Designing a minibinder for a Dam-replacing domain protein

A histidine stood out in the site on this target, a Dam-replacing domain protein from Hyphomicrobiales: both the first and second helices of the starting minibinder leaned against it. All structures and changes in binding described here were computed, and none was confirmed by measurement.

Target sequence: MEIKLVNAEGWLKDVYHCLLRIGKNEFSLSDVYGFEAELSKKYPNNNHVREKIRQQLQRLRDIGQIEFLGGGTYCLK

Starting binder: SLRRLRLIFRLMRQLYQLINQLRQQAQGNQQAQQQVEKVAKAVDQLLDAVSKGEKQQQVDKKANKVFDEAGNPDDEDYKQIASIIDQLL

A model of the two together, with the target as the first chain:
């Protein structure tokens, strides 16, 4: 159970980790897309990495970890 | 669970906040800067493994790398990093 939950949330945790590596409290979608190549190597079977990144940003917002400021701008909560 | 996930995110954020604090303290000290960057790199690799769900043996190995790069845990900031890592494990 926990192993499957951890693996199912691997993308969510990896995207959040990337956000912390940006080093800014406010950041843009372009900043996050800077990790596209790295994430593609980590998840080589996913051919829609940018879409997956945006999906994880929405999930992070929904659980209260980030806020959408509008215009492709986000902040850490 | 959502509670566990939020704890993991909080601990990850605390680690980078401490690393950034250490970077600021190391300004003007080349040896301290080199140590902080070695620790930061080891933390990056540990958190990558935690996020990916690597086996516990691999996670433990990467955690030990952080401890090795921080040196003896006499430094209070590096002790705090070690404490956060223990909570992650």
């Amino acid at each position: 159970m926990e192993i499957k939950l951890v693996n199912a949330e691997g993308w969510l945790k990896d995207v959040y980790h990337c956000l912390l590596r940006i080093g800014k409290n406010e950041f843009s979608l372009s900043d996050v897309y800077g990790f596209e190549a790295e994430l593609s190597k980590k998840y080589p079977n996913n051919n829609h990495v940018r879409e997956k990144i945006r999906q994880q940003l929405q999930r992070l917002r929904d659980i209260g970890q980030i806020e959408f400021l509008g215009g492709g701008t986000y902040c850490l909560k | 669970s959502l509670r566990r996930l939020r704890l993991i995110f909080r601990l990850m954020r605390q680690l980078y906040q401490l690393i950034n604090q250490l970077r600021q303290q190391a300004q003007g000290n080349q040896q301290a800067q080199q140590q902080v960057e070695k620790v930061a790199k080891a933390v990056d690799q540990l958190l990558d493994a935690v996020s990916k769900g690597e086996k516990q043996q691999q996670v433990d190995k990467k955690a030990n790398k952080v401890f090795d790069e921080a040196g003896n845990p006499d430094d209070e900031d590096y002790k705090q990093i070690a404490s956060i890592i223990d909570q992650l494990l």

That histidine, H17, lay beside a largely nonpolar target surface including L12, Y16, L20 and I63, bordered by charged residues such as D14, R21 and K42. Each candidate carried replacements made on the template, meaning the best design so far.

1. The first candidate combined R6K, M12V, A40D and S51D. Binder R6 had hydrogen-bonded to the target's I63 backbone, M12 had rested on target Y16, H17 and L20, and S51 on target K13 and D14; A40 had no steady partner. The predicted verdict was severe impairment, with no reliable pose. Shrinking M12 or placing an acid near target D14 could each have contributed.

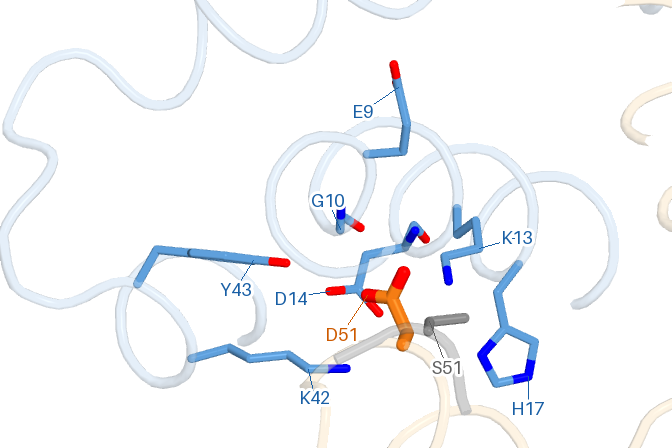
S51D near target K13, D14 and K42, with the old side chain gray, the new one orange and target residues blue. In every panel, a dashed line is a polar contact in that particular model; the text follows the consensus of the predictions, so the two can differ.

2. N72K changed a residue in binder helix 3 that made no lasting target contact. It probably left the binder holding more tightly, and this candidate became the template. The lysine found no partner either, so contacts did not explain the gain.

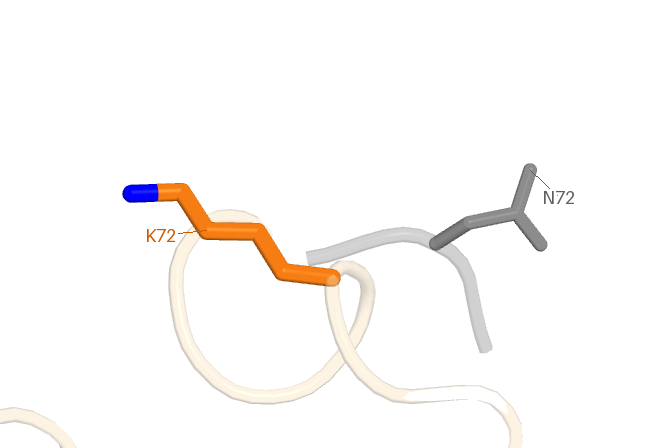
N72K, with no target residue close enough to draw.

3. L5M replaced a binder leucine that lay against target K13. The variant was predicted to be a worse binder than the template. Methionine settled on target L12 instead, suggesting that branched leucine better fitted the hydrocarbon stretch of K13.

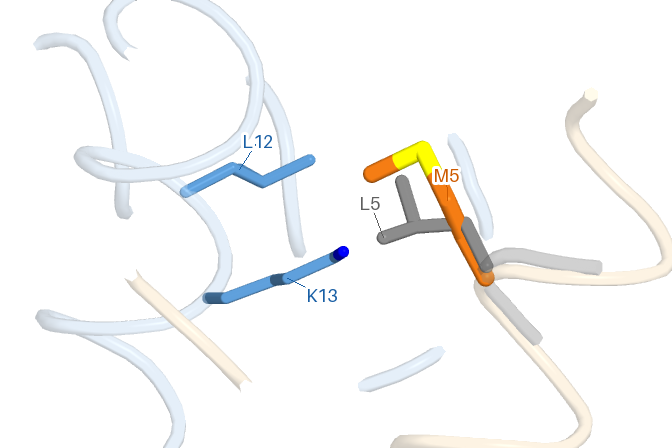
L5M beside target L12 and K13.

4. D48N came with V59I, at a noncontacting position. Binder D48 had formed a salt bridge and a backbone hydrogen bond with target K42, but sat near the target acids D14 and E38. The variant showed improved computed binding and became the template. N48 hydrogen-bonded to K42, binder D44 gained a salt bridge to target R21, and binder S51 lost its packing. Relief of charge repulsion was a plausible cause, though neither replacement was tested alone.

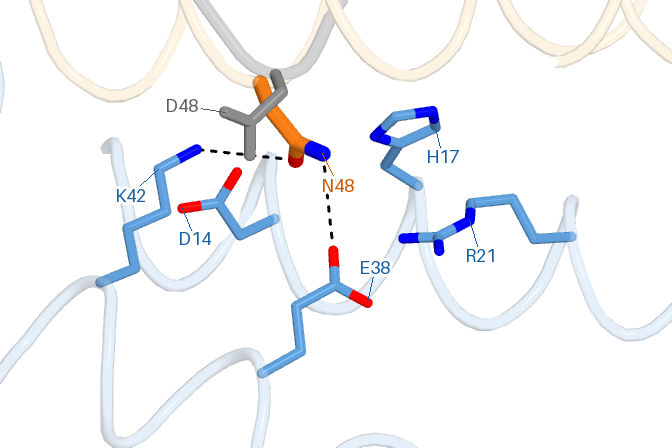
D48N among target D14, E38 and K42.

5. Y16R was paired with K52E. Binder Y16 had hydrogen-bonded to target H17 and nestled against H17, L20 and R21, while binder K52 had leaned on target K42. The pair was likely a major setback, and no dependable pose emerged. Losing the ring, or bringing positive charge toward target R21, may have been responsible.

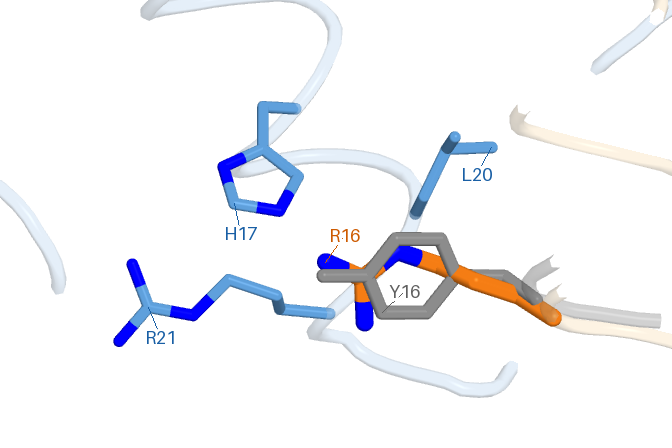
Y16R beside target H17, L20 and R21.

6. This candidate carried L5N, M12Q, Y16V and D44N. The first three binder positions had covered target K13, Y16, H17, L20 and R21, and D44 had paired with R21. With these introduced, the computed verdict was heavy impairment. The binder could not be placed with confidence, perhaps because helix 1 had given up so much nonpolar surface.

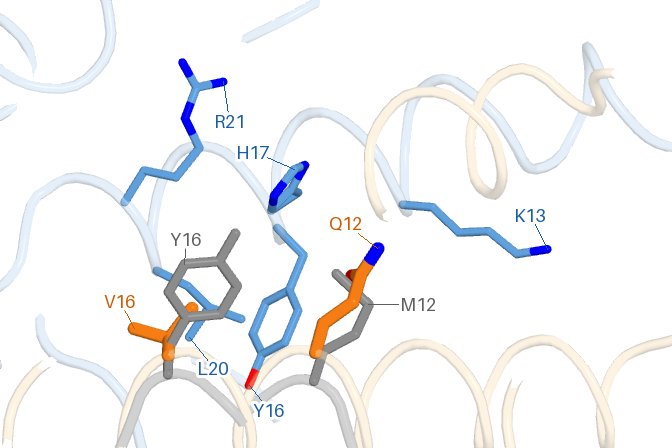
M12Q and Y16V with target K13, Y16, H17, L20 and R21.

7. E76P replaced a glutamate in binder helix 4 that had no steady target partner. It probably tightened binding, and it was carried forward. Proline also stayed out of contact, so the interface offered no explanation.

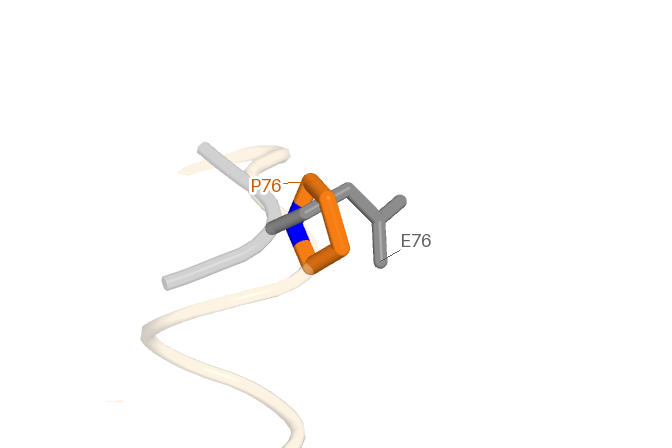
E76P, with no target residue within drawing range.

8. L2F and F9Y came together. Binder L2 had touched target I63, and F9 had sat among target L12, K13, Y16, L60, I63 and Q65. The variant was modelled as a worse binder than the template. It took a different pose, with F2 on target I3 and Y9 on target L5, Y16 and H17. The original site may have had no room for the added hydroxyl or the bulkier residue 2.

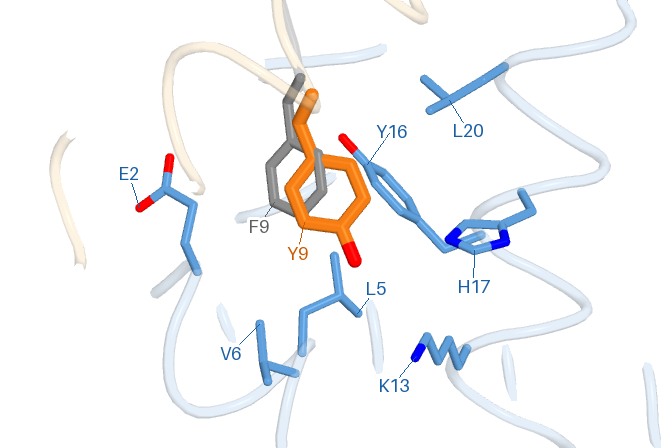
F9Y with target L5, Y16 and H17.

9. Next were R6M, N20Q and L89Y. Binder R6 had bonded to the target's I63 backbone, whereas N20 had only grazed target G23, and L89 target E2 and I3. The variant showed reduced predicted binding. M6 merely brushed target I63 and Q65, Q20 still grazed G23, Y89 had no steady partner, and some contacts with target K42 and K77 vanished. Methionine's side chain cannot donate a hydrogen bond, which possibly mattered.

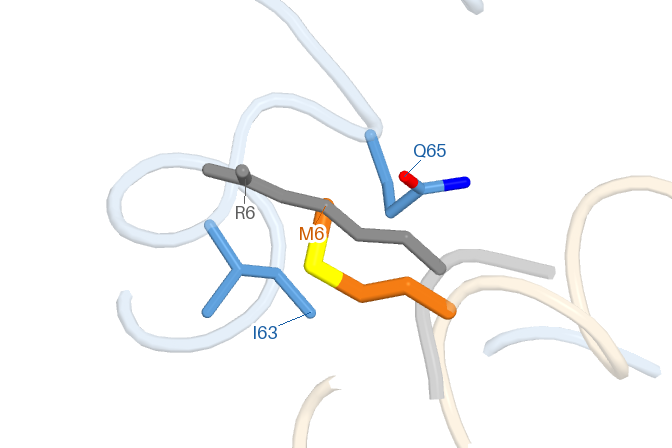
R6M beside target I63 and Q65.

10. R6H changed the same partner of target I63, alongside V36I, F67A and D74A outside the interface. The set was likely an improvement and entered the template. H6 kept the backbone hydrogen bond, binder K52 gained one to the backbone of target K42, and binder R13 stopped resting on target K77. Histidine seemed an adequate donor, but the credit could not be divided.

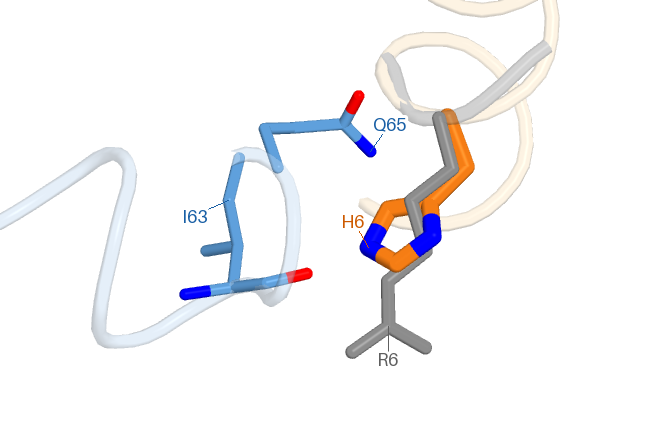
R6H beside target I63 and Q65.

11. D44A replaced the binder's salt-bridge partner for target R21, while D68K and Q87E altered noncontacting positions. The predicted verdict was improvement, and all three were adopted. A44 only skimmed target H17, and binder K52 lost its bond to the target backbone. The contacts did not account for the gain, but the salt bridge appeared dispensable.

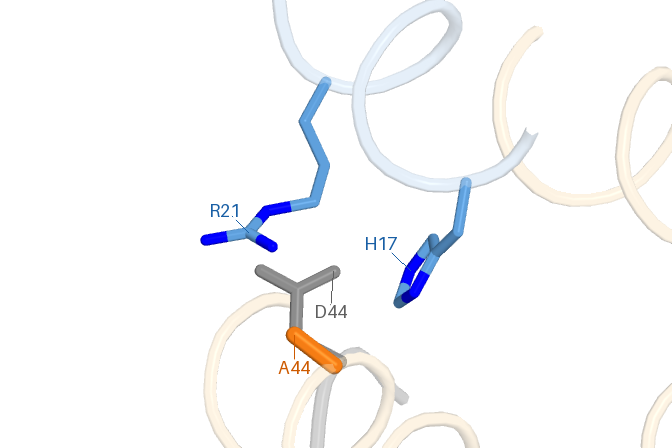
D44A near target H17 and R21.

12. M12N was combined with N48Y. Binder M12 had pressed against target Y16, H17 and L20, and N48 had hydrogen-bonded with target H17 and K42. The pair probably left the binder holding far less tightly, and gave no trustworthy pose. A small polar group on a nonpolar patch, or a large ring crowding target K42, could have been the cause.

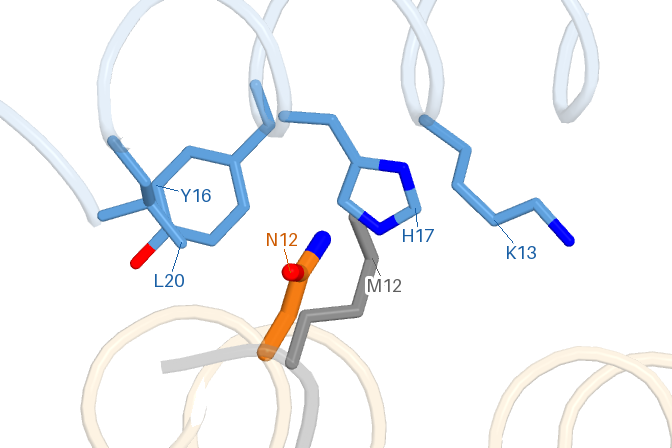
M12N with target K13, Y16, H17 and L20.

13. M12W revisited that methionine, together with K52Q, where lysine had leaned on target K42, and E87Q, a reversion outside the interface. The variant was predicted to be a better binder than the template and succeeded it. W12 lay against target K13 and H17, and Q52 hydrogen-bonded to target D14 and Y43. Binder N48 traded its backbone bond with target K42 for a side-chain one, while binder S51 lost its bond to K42. Both the broad ring and the new polar contacts may have helped.

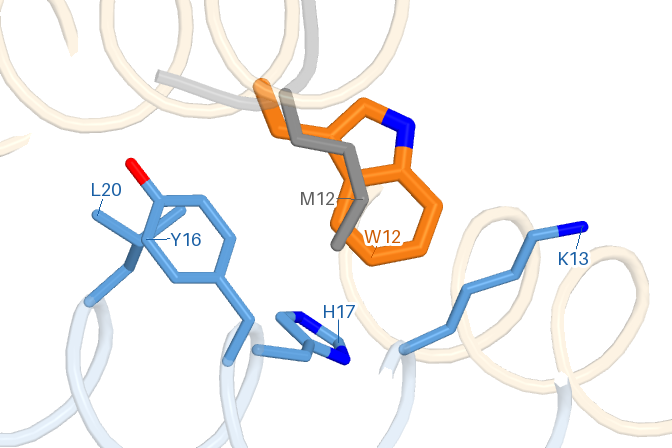
M12W with target K13, Y16, H17 and L20.

14. H6K and Q52G replaced binder residues that hydrogen-bonded to the target, H6 at the I63 backbone and Q52 at D14 and Y43. The variant showed essentially unchanged computed binding, and the template stayed. K6 kept the backbone bond and rested on I63, while G52 scarcely reached target K42. New bonds from binder N48 and S51 to target E38 and K42 perhaps offset the missing glutamine.

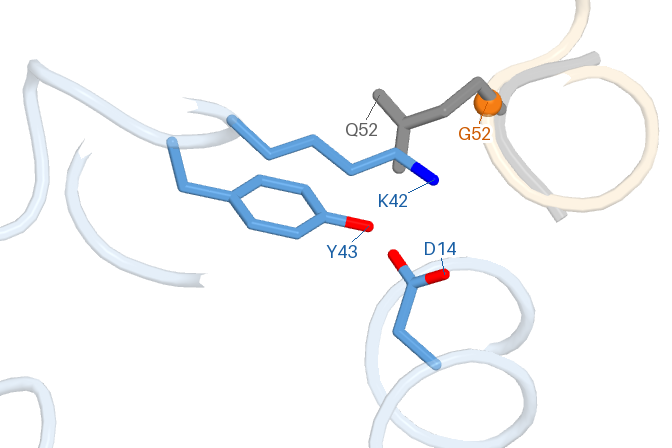
Q52G near target D14, K42 and Y43.

15. This candidate joined L5R, F9M and A44T. Binder L5 had touched target K13, F9 had occupied the patch around target L12, Y16 and L60, and A44 had skimmed target H17. The set was likely a setback. R5 formed a salt bridge with target E9 but approached target R59, M9 no longer reached K13 or L60, and T44 met target R21. Binder L2 and H6 also let go of target I63. Repulsion and poorer packing may have outweighed the new contacts.

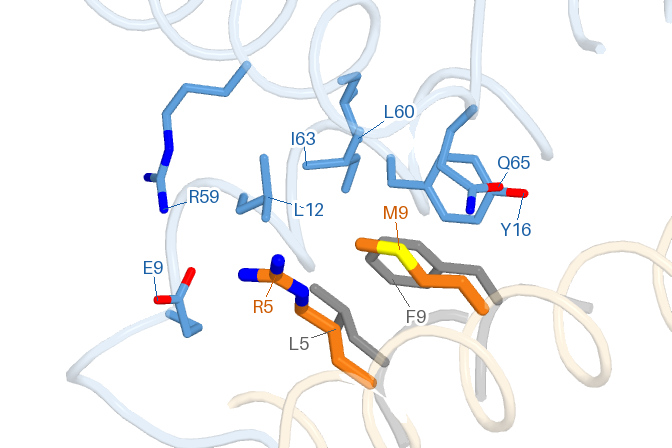
F9M and L5R among target E9, L12, Y16, R59 and I63.

16. Y16E alone replaced the binder tyrosine lying across target H17, L20 and R21. The predicted verdict was severe impairment, with no credible pose. Although glutamate could in principle pair with R21, charge apparently could not substitute for the ring's packing and hydrogen bond.

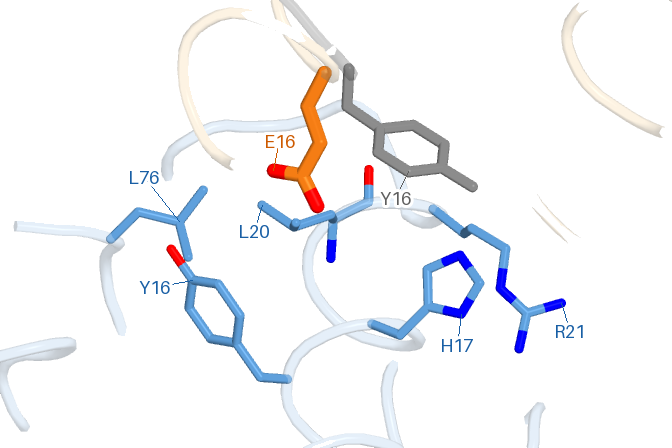
Y16E with target H17, L20 and R21.

17. Y16R changed that tyrosine again, now with Q52A at the binder's link to target D14 and Y43. The pair probably left binding much weaker. The pose shifted: R16 hydrogen-bonded to target N25 and touched target L76, A52 hardly reached target E38, and binder L2, H6 and W12 lost earlier contacts, though others formed. Tyrosine may have been holding helix 1 in register.

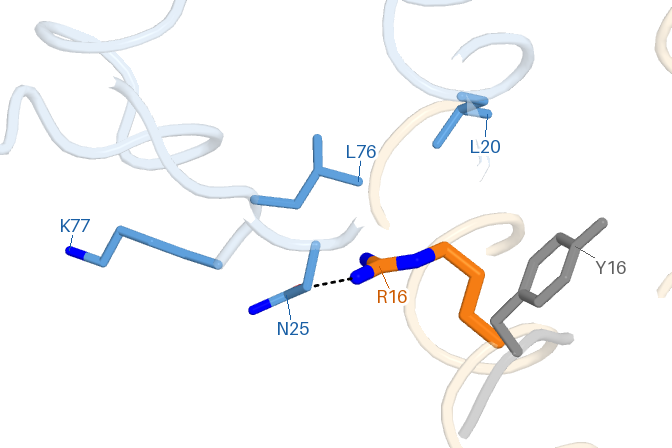
Y16R with target L20, N25, L76 and K77.

18. H6N, F9Y and Y16W altered binder residues that had engaged the target at I63, around L12, and around H17, respectively. The variant was predicted to be a far worse binder than the template and had no reliable pose. Both aromatic positions stayed aromatic, hinting that exact shape mattered, although H6N could have shared the blame.

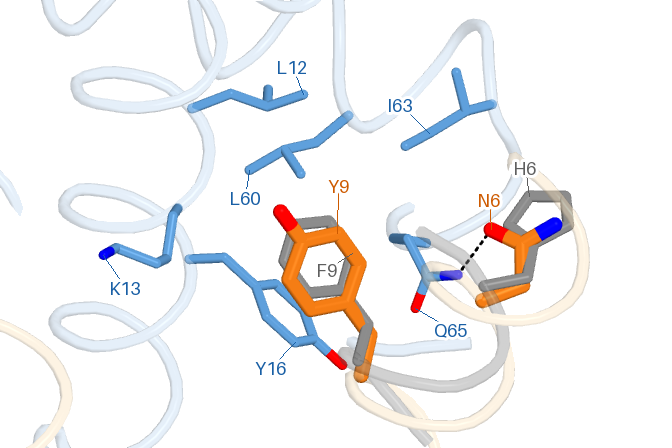
F9Y and H6N among target L12, Y16, L60, I63 and Q65.

The best design was candidate 13, predicted to bind far better than the start, with a confidently modelled interface.

Final binder: SLRRLHLIFRLWRQLYQLINQLRQQAQGNQQAQQQIEKVAKAVAQLLNAVSQGEKQQQIDKKANKVAKEAGKPADPDYKQIASIIDQLL

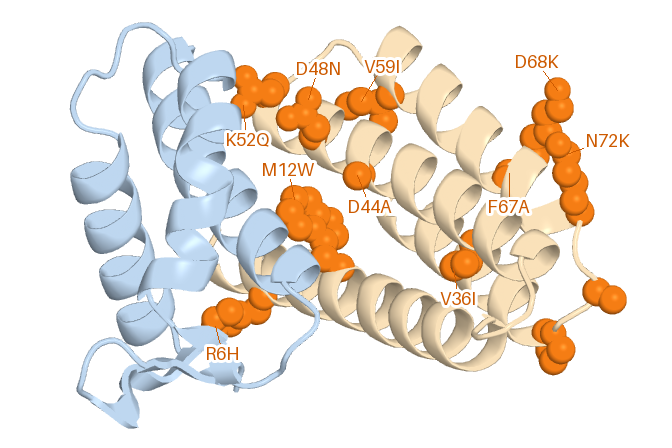
The final complex, with the target pale blue, the binder pale orange and side chains that differ from the start as orange spheres.

The predictions favored an interface carried by binder helix 1: tyrosine at 16 against target H17, L20 and R21, phenylalanine at 9 on the patch around target L12 and L60, a large nonpolar residue such as tryptophan at 12, leucine at 5, and a hydrogen-bond donor such as histidine at 6. Of these, only positions 5 and 16 were tested alone. Binder L2, R13 and L47 supplied further packing.

On binder helix 2, the predictions favored neutral amides at 48 and 52, facing the mixed charges of target D14, E38 and K42, and required no salt bridge from 44. They went against every candidate that replaced binder L5, F9 or Y16, put a small or polar residue at 12, or added an acid at 51 or 52, though most of that evidence came from combined replacements.